Shaping a minibinder for holo-[acyl-carrier-protein] synthase

On the surface of holo-[acyl-carrier-protein] synthase from Bacteroidota, a patch of helices mixes hydrophobic and charged side chains beside a loop bearing a tryptophan. A 76-residue minibinder covers this patch, mainly with its third strand and second helix.

The target sequence: MILGIGTDLVETARLARRLDDRQFLETVFTSAEIKYCLSKGHPEQHLAARFAAKEAYMKALGTGWSKHADFKEIEVQNSPEGGPLIVLSGATKRYFDKSELKDIFVSLSHTSQHAVAYIIITK

The starting binder: MTVKEQVEEILKIAKELREKFSGSNTTLRIEQNPKEKDRFDAFWYDYDSGRMFNFENIGIPKLKALLTILQFKSDR

The two are predicted to dock like this:
């Protein structure tokens, strides 16, 4: 059963202007996400997609950014075959588990100018 | 930096953000705890995008993180 769906659209230029802003990046992204995205030829596109994924997760859950869903506790990872995965940690994971939710599905896409994420949370 | 100086800086940033969000369909509330001057409630909602945050009884480091994200969201 679907608990919720969320989508978010992010301009890559906004992330491009923040690539050397360590405080901002460390507020939003995990160390692993920063390392991965900055290794790419167009880091702003990958960062924007991950920002959008975290926002979309928060919308699907229905809480927004809160004690139940925090940016750094929603990590976007890549499977060995390259598709995106959401991995929760900390209080965000504890809330998900306590709420008896089942699966998180994520889809990401981007152009040079925009990134979009879709999230479905099941129960 | 002292707690008082950090709070003054935070309130200045919040005022600037309220001005930047003027004319947008948003609500921003930042309220200092009357007993503990370094604790805050913070709420923001953007009715057009559905993005929000809602925190109760947070300290200065978390509030600065929230303001950092709001400054990002207010940029073009």
């Amino acid at each position: 059963m679907i608990l919720g769906i969320g989508t978010d659209l992010v301009e890559t230029a906004r992330l491009a202007r923040r690539l050397d802003d360590r405080q901002f990046l460390e507020t939003v992204f995990t160390s692993a996400e920063i390392k991965y995205c900055l290794s790419k030829g167009h880091p702003e596109q990958h960062l924007a997609a991950r920002f959008a994924a975290k926002e979309a997760y928060m919308k699907a859950l229905g809480t927004g950014w809160s004690k139940h869903a925090d940016f750094k506790e929603i990590e976007v990872q890549n499977s060995p075959e390259g598709g995106p995965l959401i991995v929760l940690s900390g209080a965000t994971k504890r809330y998900f588990d306590k709420s008896e939710l089942k699966d998180i599905f994520v889809s990401l896409s981007h152009t040079s100018q925009h990134a979009v994420a879709y999230i479905i949370i099941t129960k | 930096m002292t707690v008082k100086e950090q709070v003054e800086e935070i309130l200045k940033i919040a005022k600037e953000l309220r001005e930047k969000f003027s004319g947008s369909n948003t609500t921003l509330r930042i309220e200092q705890n009357p007993k503990e001057k370094d604790r805050f409630d913070a709420f923001w909602y953007d009715y057009d995008s559905g993005r929000m945050f809602n925190f109760e009884n947070i300290g200065i480091p978390k509030l600065k993180a929230l303001l950092t994200i709001l400054q990002f969201k207010s940029d073009r």

Every structure and every verdict on binding here comes from computation, not measurement. Each round alters the best design so far and is compared with it.

Q: Is predicted binding impaired by L66V? Leu66, in the binder's second helix, rests against the target's Trp65.

A: Not at all; it is greatly enhanced in the model, and L66V is kept. Val66 still touches Trp65, while binder Thr68 gains packing against target Gln23. A shorter side chain may let the helix settle more comfortably.

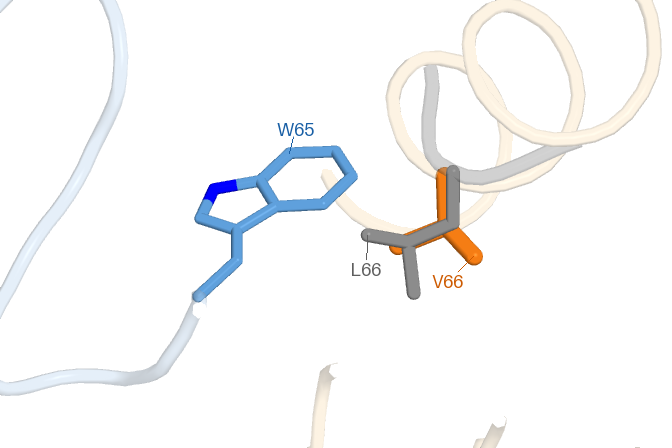
L66V beside target Trp65, with the old side chain in gray, the new one in orange and target residues in blue. These views use one predicted model apiece and draw its polar contacts as dashes; the text counts only contacts that most of the models share.

Q: Is the effect of V66M on predicted affinity positive, negative or null? It replaces the binder valine lying against target Trp65.

A: Negative, so Val66 stays. Met66 only grazes the tryptophan despite its greater length. With valine ahead of both leucine and methionine, this spot seems to suit a compact side chain.

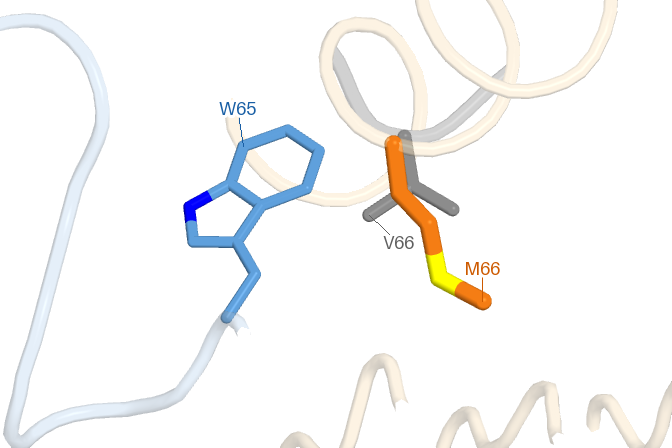
V66M beside target Trp65.

Q: True or false: M52N/F72I weakens predicted binding. The binder's strand residue Met52 touches target Gly64 and bonds to Trp65 through the backbone. Its helix residue Phe72 sits among target Arg14, Leu15, Arg18, Phe24 and Phe51.

A: True, it becomes far weaker in the model, and both changes are dropped. Asn52 keeps the backbone bond but loses Gly64, and Ile72 loses Leu15. Isoleucine may fill the pocket less well than a ring, though this round cannot separate the changes.

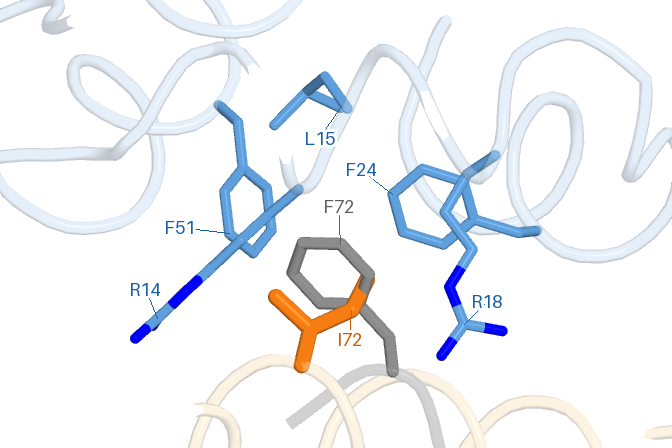
F72I among target Arg14, Leu15, Arg18, Phe24 and Phe51.

Q: Is F55D affinity-enhancing, affinity-reducing or neutral? Phe55, on the binder's third strand, lies against target Trp65 and Ser66.

A: It is predicted to be affinity-reducing and is set aside. Asp55 gives up both contacts and merely brushes target Lys67. A small, charged group is probably a poor cover for the tryptophan's ring.

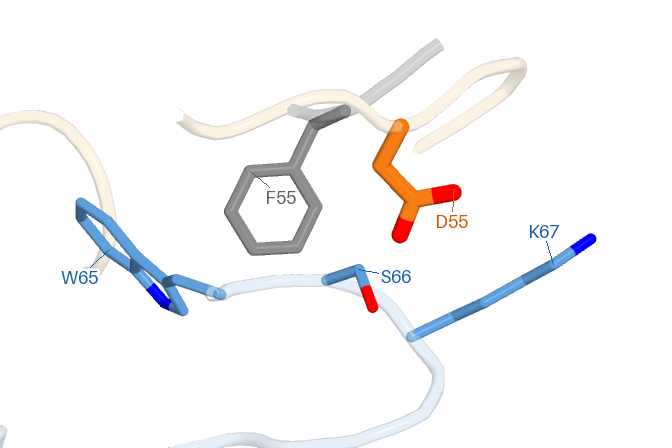
F55D with target Trp65, Ser66 and Lys67.

Q: What does Q71Y do to affinity? Gln71, in the binder's second helix, hardly reaches target Arg18.

A: It leaves predicted affinity about unchanged, and Gln71 stays. Tyrosine makes the same glancing contact, so its ring apparently finds little to hold.

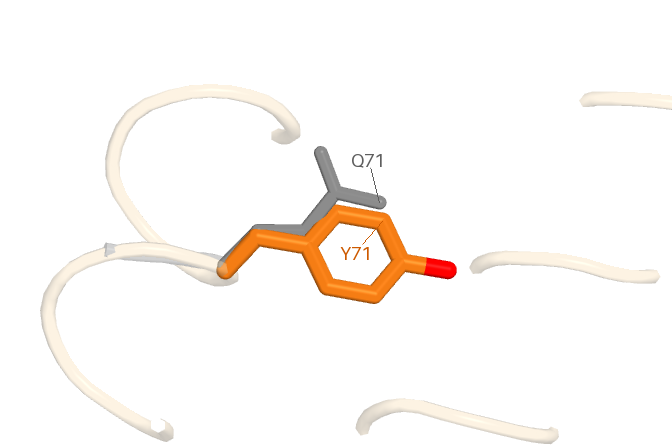
Q71Y, with no target residue near enough to be drawn.

Q: Will R51F/F72Y let the binder engage the target more strongly? On the strand, binder Arg51 forms a salt bridge with target Asp8, bonds to the backbone of Leu9 and touches Glu55, but lies near the like charge of Arg14. Binder Phe72 occupies the pocket by target Phe24.

A: Yes, far more strongly by prediction, and both changes carry forward. Binder Phe51 lies against target Glu55, Met58 and Lys59, while Tyr72 keeps its predecessor's contacts. Trading charge repulsion for nonpolar packing at position 51 is a plausible reason, but this pair alone cannot assign the credit.

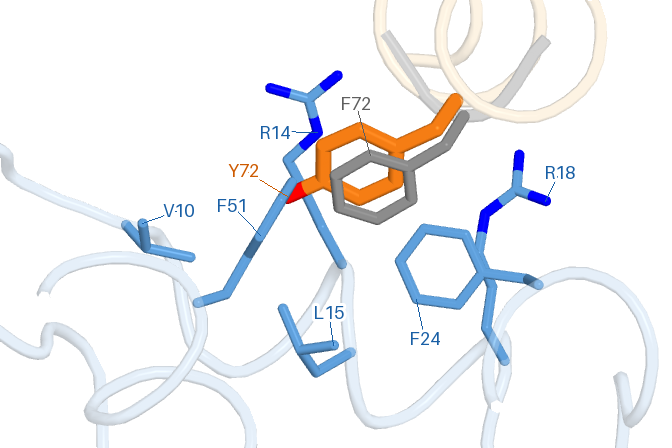
F72Y among target Val10, Arg14, Leu15, Arg18, Phe24 and Phe51.

Q: Is binding impaired by N54L? The binder's strand residue Asn54 shares a backbone hydrogen bond with target Trp65.

A: No, predicted binding is preserved, and Asn54 stays. Leucine makes the same bond, as one might expect of a contact that uses only main-chain atoms.

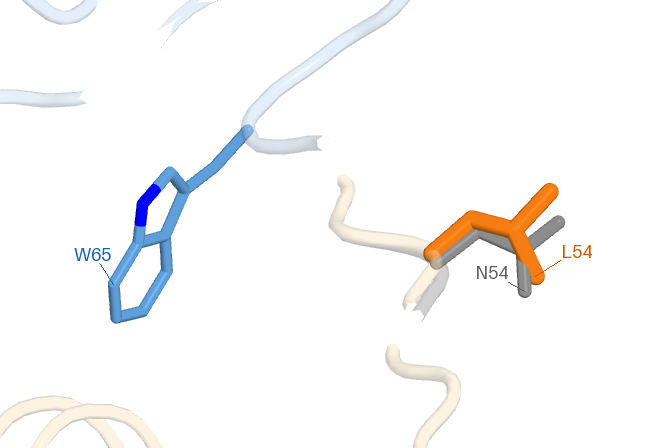
N54L beside target Trp65.

Q: Is the effect of R76H positive, negative or null? Arg76, at the binder's tail, has a backbone hydrogen bond to target Arg17 and sits near the positive Arg14.

A: Null for computed affinity, so the change is not kept. His76 has no lasting contact with the target. Losing a bond may offset losing a repulsion, or the tail may simply matter little.

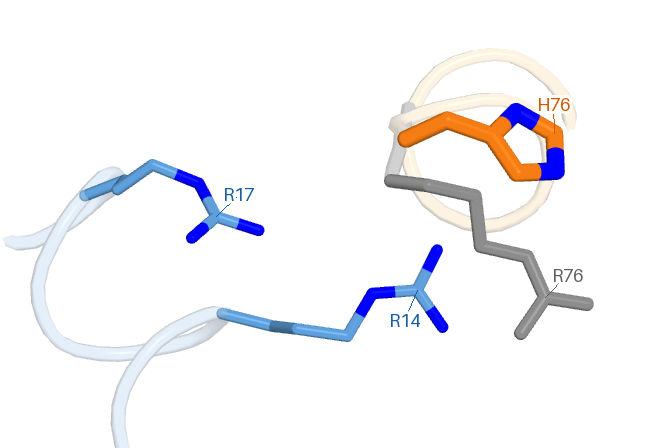
R76H with target Arg14 and Arg17.

Q: True or false: F55L makes a weaker binder. It removes the strand's ring that covers target Trp65 and Ser66.

A: False; predicted binding barely shifts, and Phe55 remains. Leu55 touches the same residues. Set beside the aspartate result, this suggests that hydrophobic character matters more here than aromaticity.

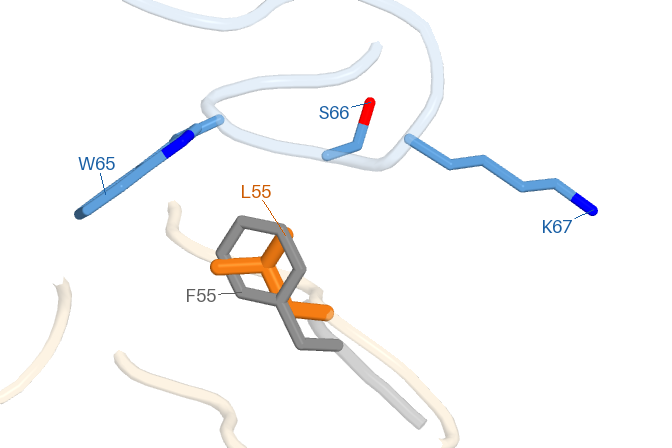
F55L with target Trp65, Ser66 and Lys67.

Q: Does K64T count as affinity-enhancing, affinity-reducing or neutral? Lys64, in the binder's second helix, only skims target Gln23.

A: Neutral in the model, and Lys64 stays. Threonine is just as peripheral, which probably explains why neither length nor charge registers.

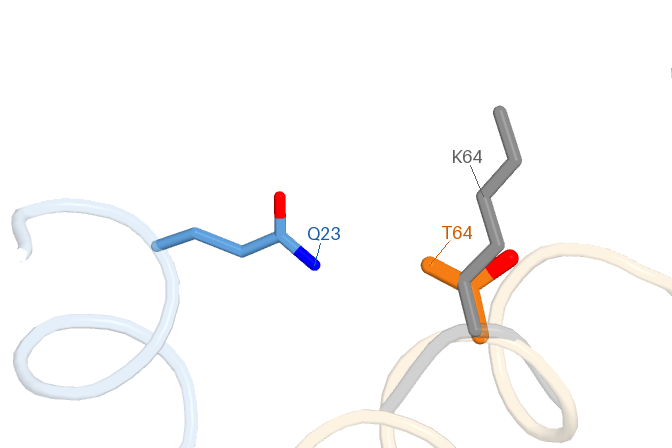
K64T near target Gln23.

Q: What does I69S do to affinity? In the best design so far, the helix residue Ile69 nestles against target Thr27, Trp65 and Phe71.

A: It lowers predicted affinity sharply and is discarded. Ser69 reaches only Trp65, and binder Phe51 shifts away from target Met58 and Lys59. A small polar group likely leaves a gap in the hydrophobic middle of the interface.

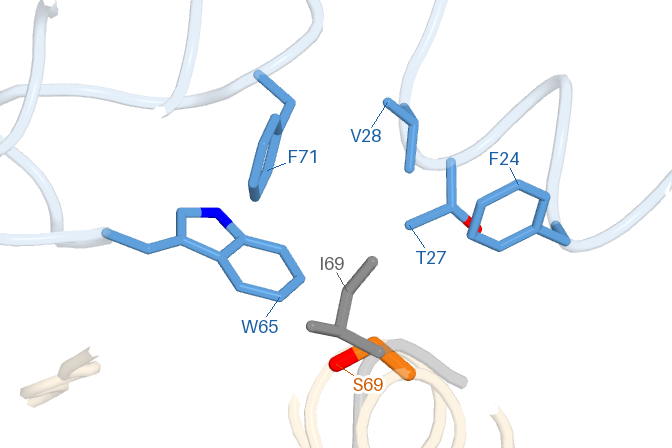
I69S among target Phe24, Thr27, Val28, Trp65 and Phe71.

Q: Will F53W give a stronger hold on the target? Phe53, on the binder's third strand, leans on target Trp65.

A: No, the modelled hold is weaker, and the change is dropped. Trp53 still meets Trp65, but binder Ala65 loses that contact and binder Ser49 loses its backbone bond to target Lys59. The larger ring may crowd its neighbours.

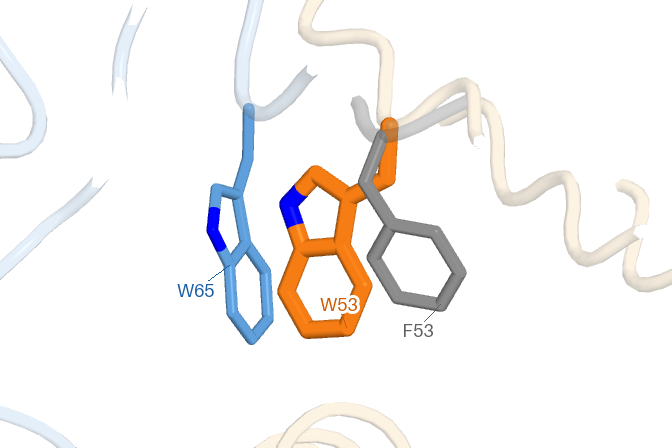
F53W beside target Trp65.

Q: Is binding impaired by S22K/Y72F? Ser22 sits in a binder loop with no stable target contact, while Tyr72 fills the pocket formed by target Arg14, Leu15, Arg18, Phe24 and Phe51.

A: No, it is predicted to be preserved, and neither change is adopted. Lys22 also stays clear of the target, and Phe72 matches the tyrosine's contacts. The hydroxyl looks dispensable, which points to R51F as the main source of the gain from R51F/F72Y.

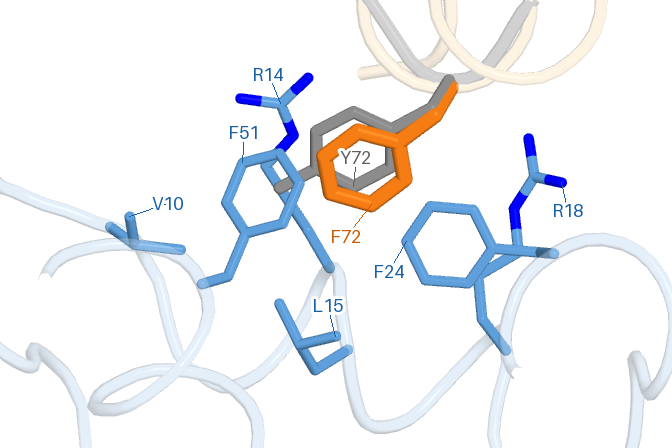
Y72F among target Val10, Arg14, Leu15, Arg18, Phe24 and Phe51.

Q: Is the effect of F55K positive, negative or null? Binder Phe55 still rests on target Trp65 and Ser66.

A: Negative for predicted affinity, so Phe55 stays. Lys55 keeps Trp65 but loses Ser66. Binder Asn54 also loses its backbone bond, and binder Lys62 its salt bridge to target Asp70. Charge of either sign seems unwelcome at position 55.

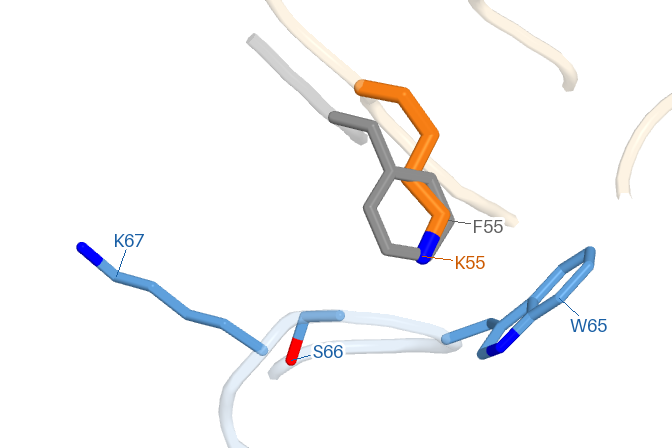
F55K with target Trp65, Ser66 and Lys67.

Q: True or false: F53I weakens binding. The outgoing ring on the binder's strand contacts target Trp65.

A: False, predicted binding strengthens, and this becomes the best design so far. Ile53 keeps Trp65, binder Met52 gains target Thr63 and Gly64, and binder Ile69 regains target Phe24. Isoleucine beats phenylalanine, which beats tryptophan, suggesting that less bulk lets the strand fit the target's loop better.

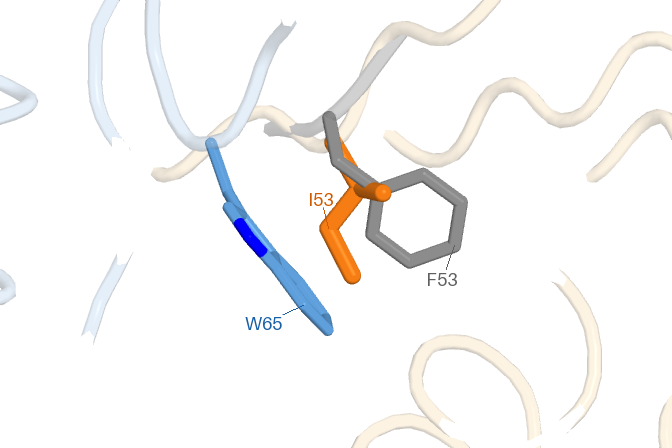
F53I beside target Trp65.

Q: Is M52R affinity-enhancing, affinity-reducing or neutral? Binder Met52 now touches target Thr63 and Gly64 and pairs with the backbone of Trp65.

A: Neutral by prediction, so Met52 remains. Arg52 loses the packing but keeps the backbone bond, which appears to be this position's main job.

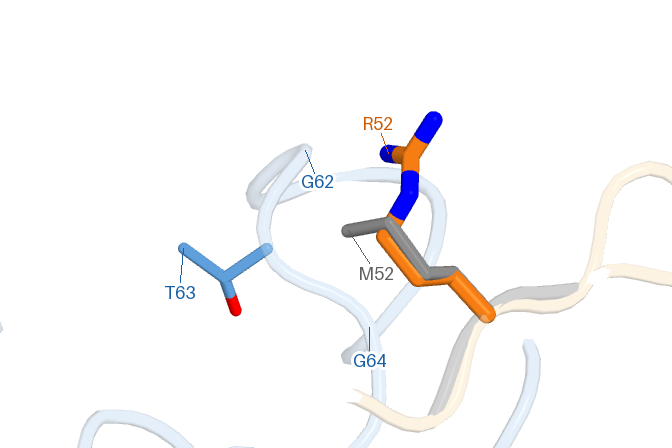
M52R with target Gly62, Thr63 and Gly64.

Q: What does R76D do to affinity? The binder's terminal Arg76 makes a backbone hydrogen bond to target Arg17.

A: It leaves computed affinity much the same, and Arg76 stays. Asp76 keeps the bond. Reversing the charge brings no clear benefit despite the target's nearby arginines, perhaps because the chain end is exposed to solvent.

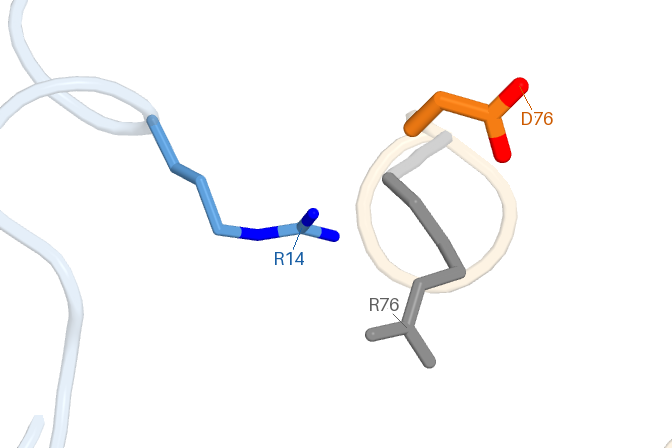
R76D near target Arg14.

Q: Will I69L/Y72F let the binder's helix engage more strongly? Ile69 touches target Phe24, Thr27 and Trp65, and Tyr72 touches target Arg14, Arg18, Phe24 and Phe51.

A: No, about as strongly in the model, and the pair is not kept. Leu69 holds on to Trp65 and trades its other partners for target Phe51 and Phe71, while Phe72 mirrors the tyrosine. A similarly sized hydrophobic residue at 69 seems able to pack in a different but comparable way.

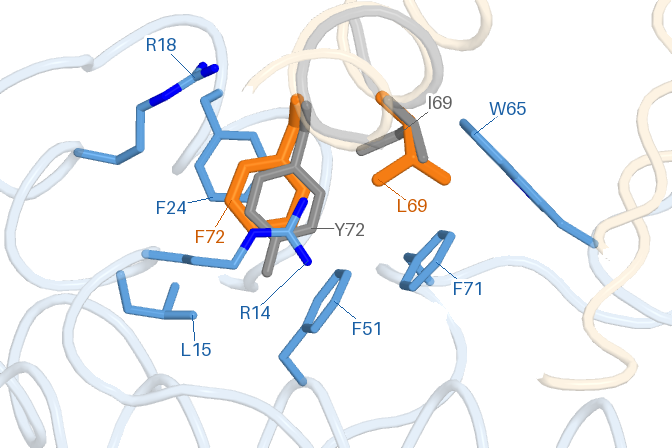
I69L/Y72F among target Arg14, Leu15, Arg18, Phe24, Phe51, Trp65 and Phe71.

The best design overall carries R51F/F53I/L66V/F72Y. It is predicted to bind far better than the start, and its interface is modelled with confidence.

Its sequence: MTVKEQVEEILKIAKELREKFSGSNTTLRIEQNPKEKDRFDAFWYDYDSGFMINFENIGIPKLKAVLTILQYKSDR

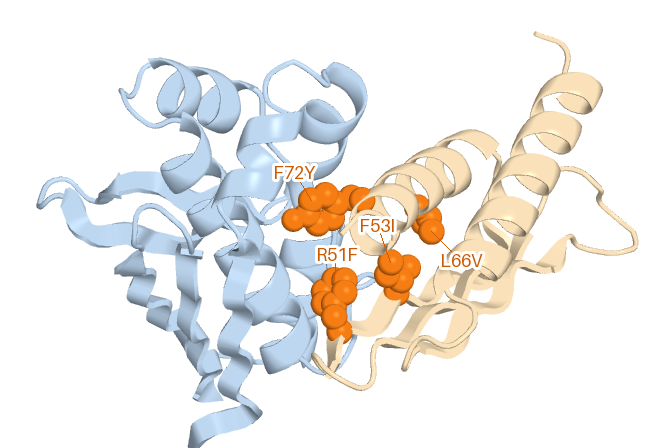
The whole final complex, with the target in pale blue, the binder in pale orange and the side chains that differ from the start as orange spheres.

The predictions favor a binder that surrounds the target's Trp65 with hydrophobic side chains of suitable size. On the binder's helix, that means compact valine at 66 and isoleucine or leucine at 69. On its strand, it means isoleucine at 53 and phenylalanine or leucine at 55. They also favor phenylalanine at binder position 51, against target Glu55, Met58 and Lys59, and either tyrosine or phenylalanine at 72, in the pocket by target Arg14, Arg18 and Phe24.

Polar contacts frame this core. Binder positions 52 and 54 pair with the backbone of Trp65 and can tolerate other side chains. Binder Lys62, Lys73 and Asp75 form salt bridges with target Asp70, Glu55 and Arg18, respectively, though no round changes them. The changes tried at binder positions 22, 64, 71 and 76 make little difference.

For the binder, the predictions argue against charge at 55, serine at 69, tryptophan at 53, longer side chains at 66 and probably arginine at 51. Giving up the ring at 72 also looks risky, although that is tested only alongside another change.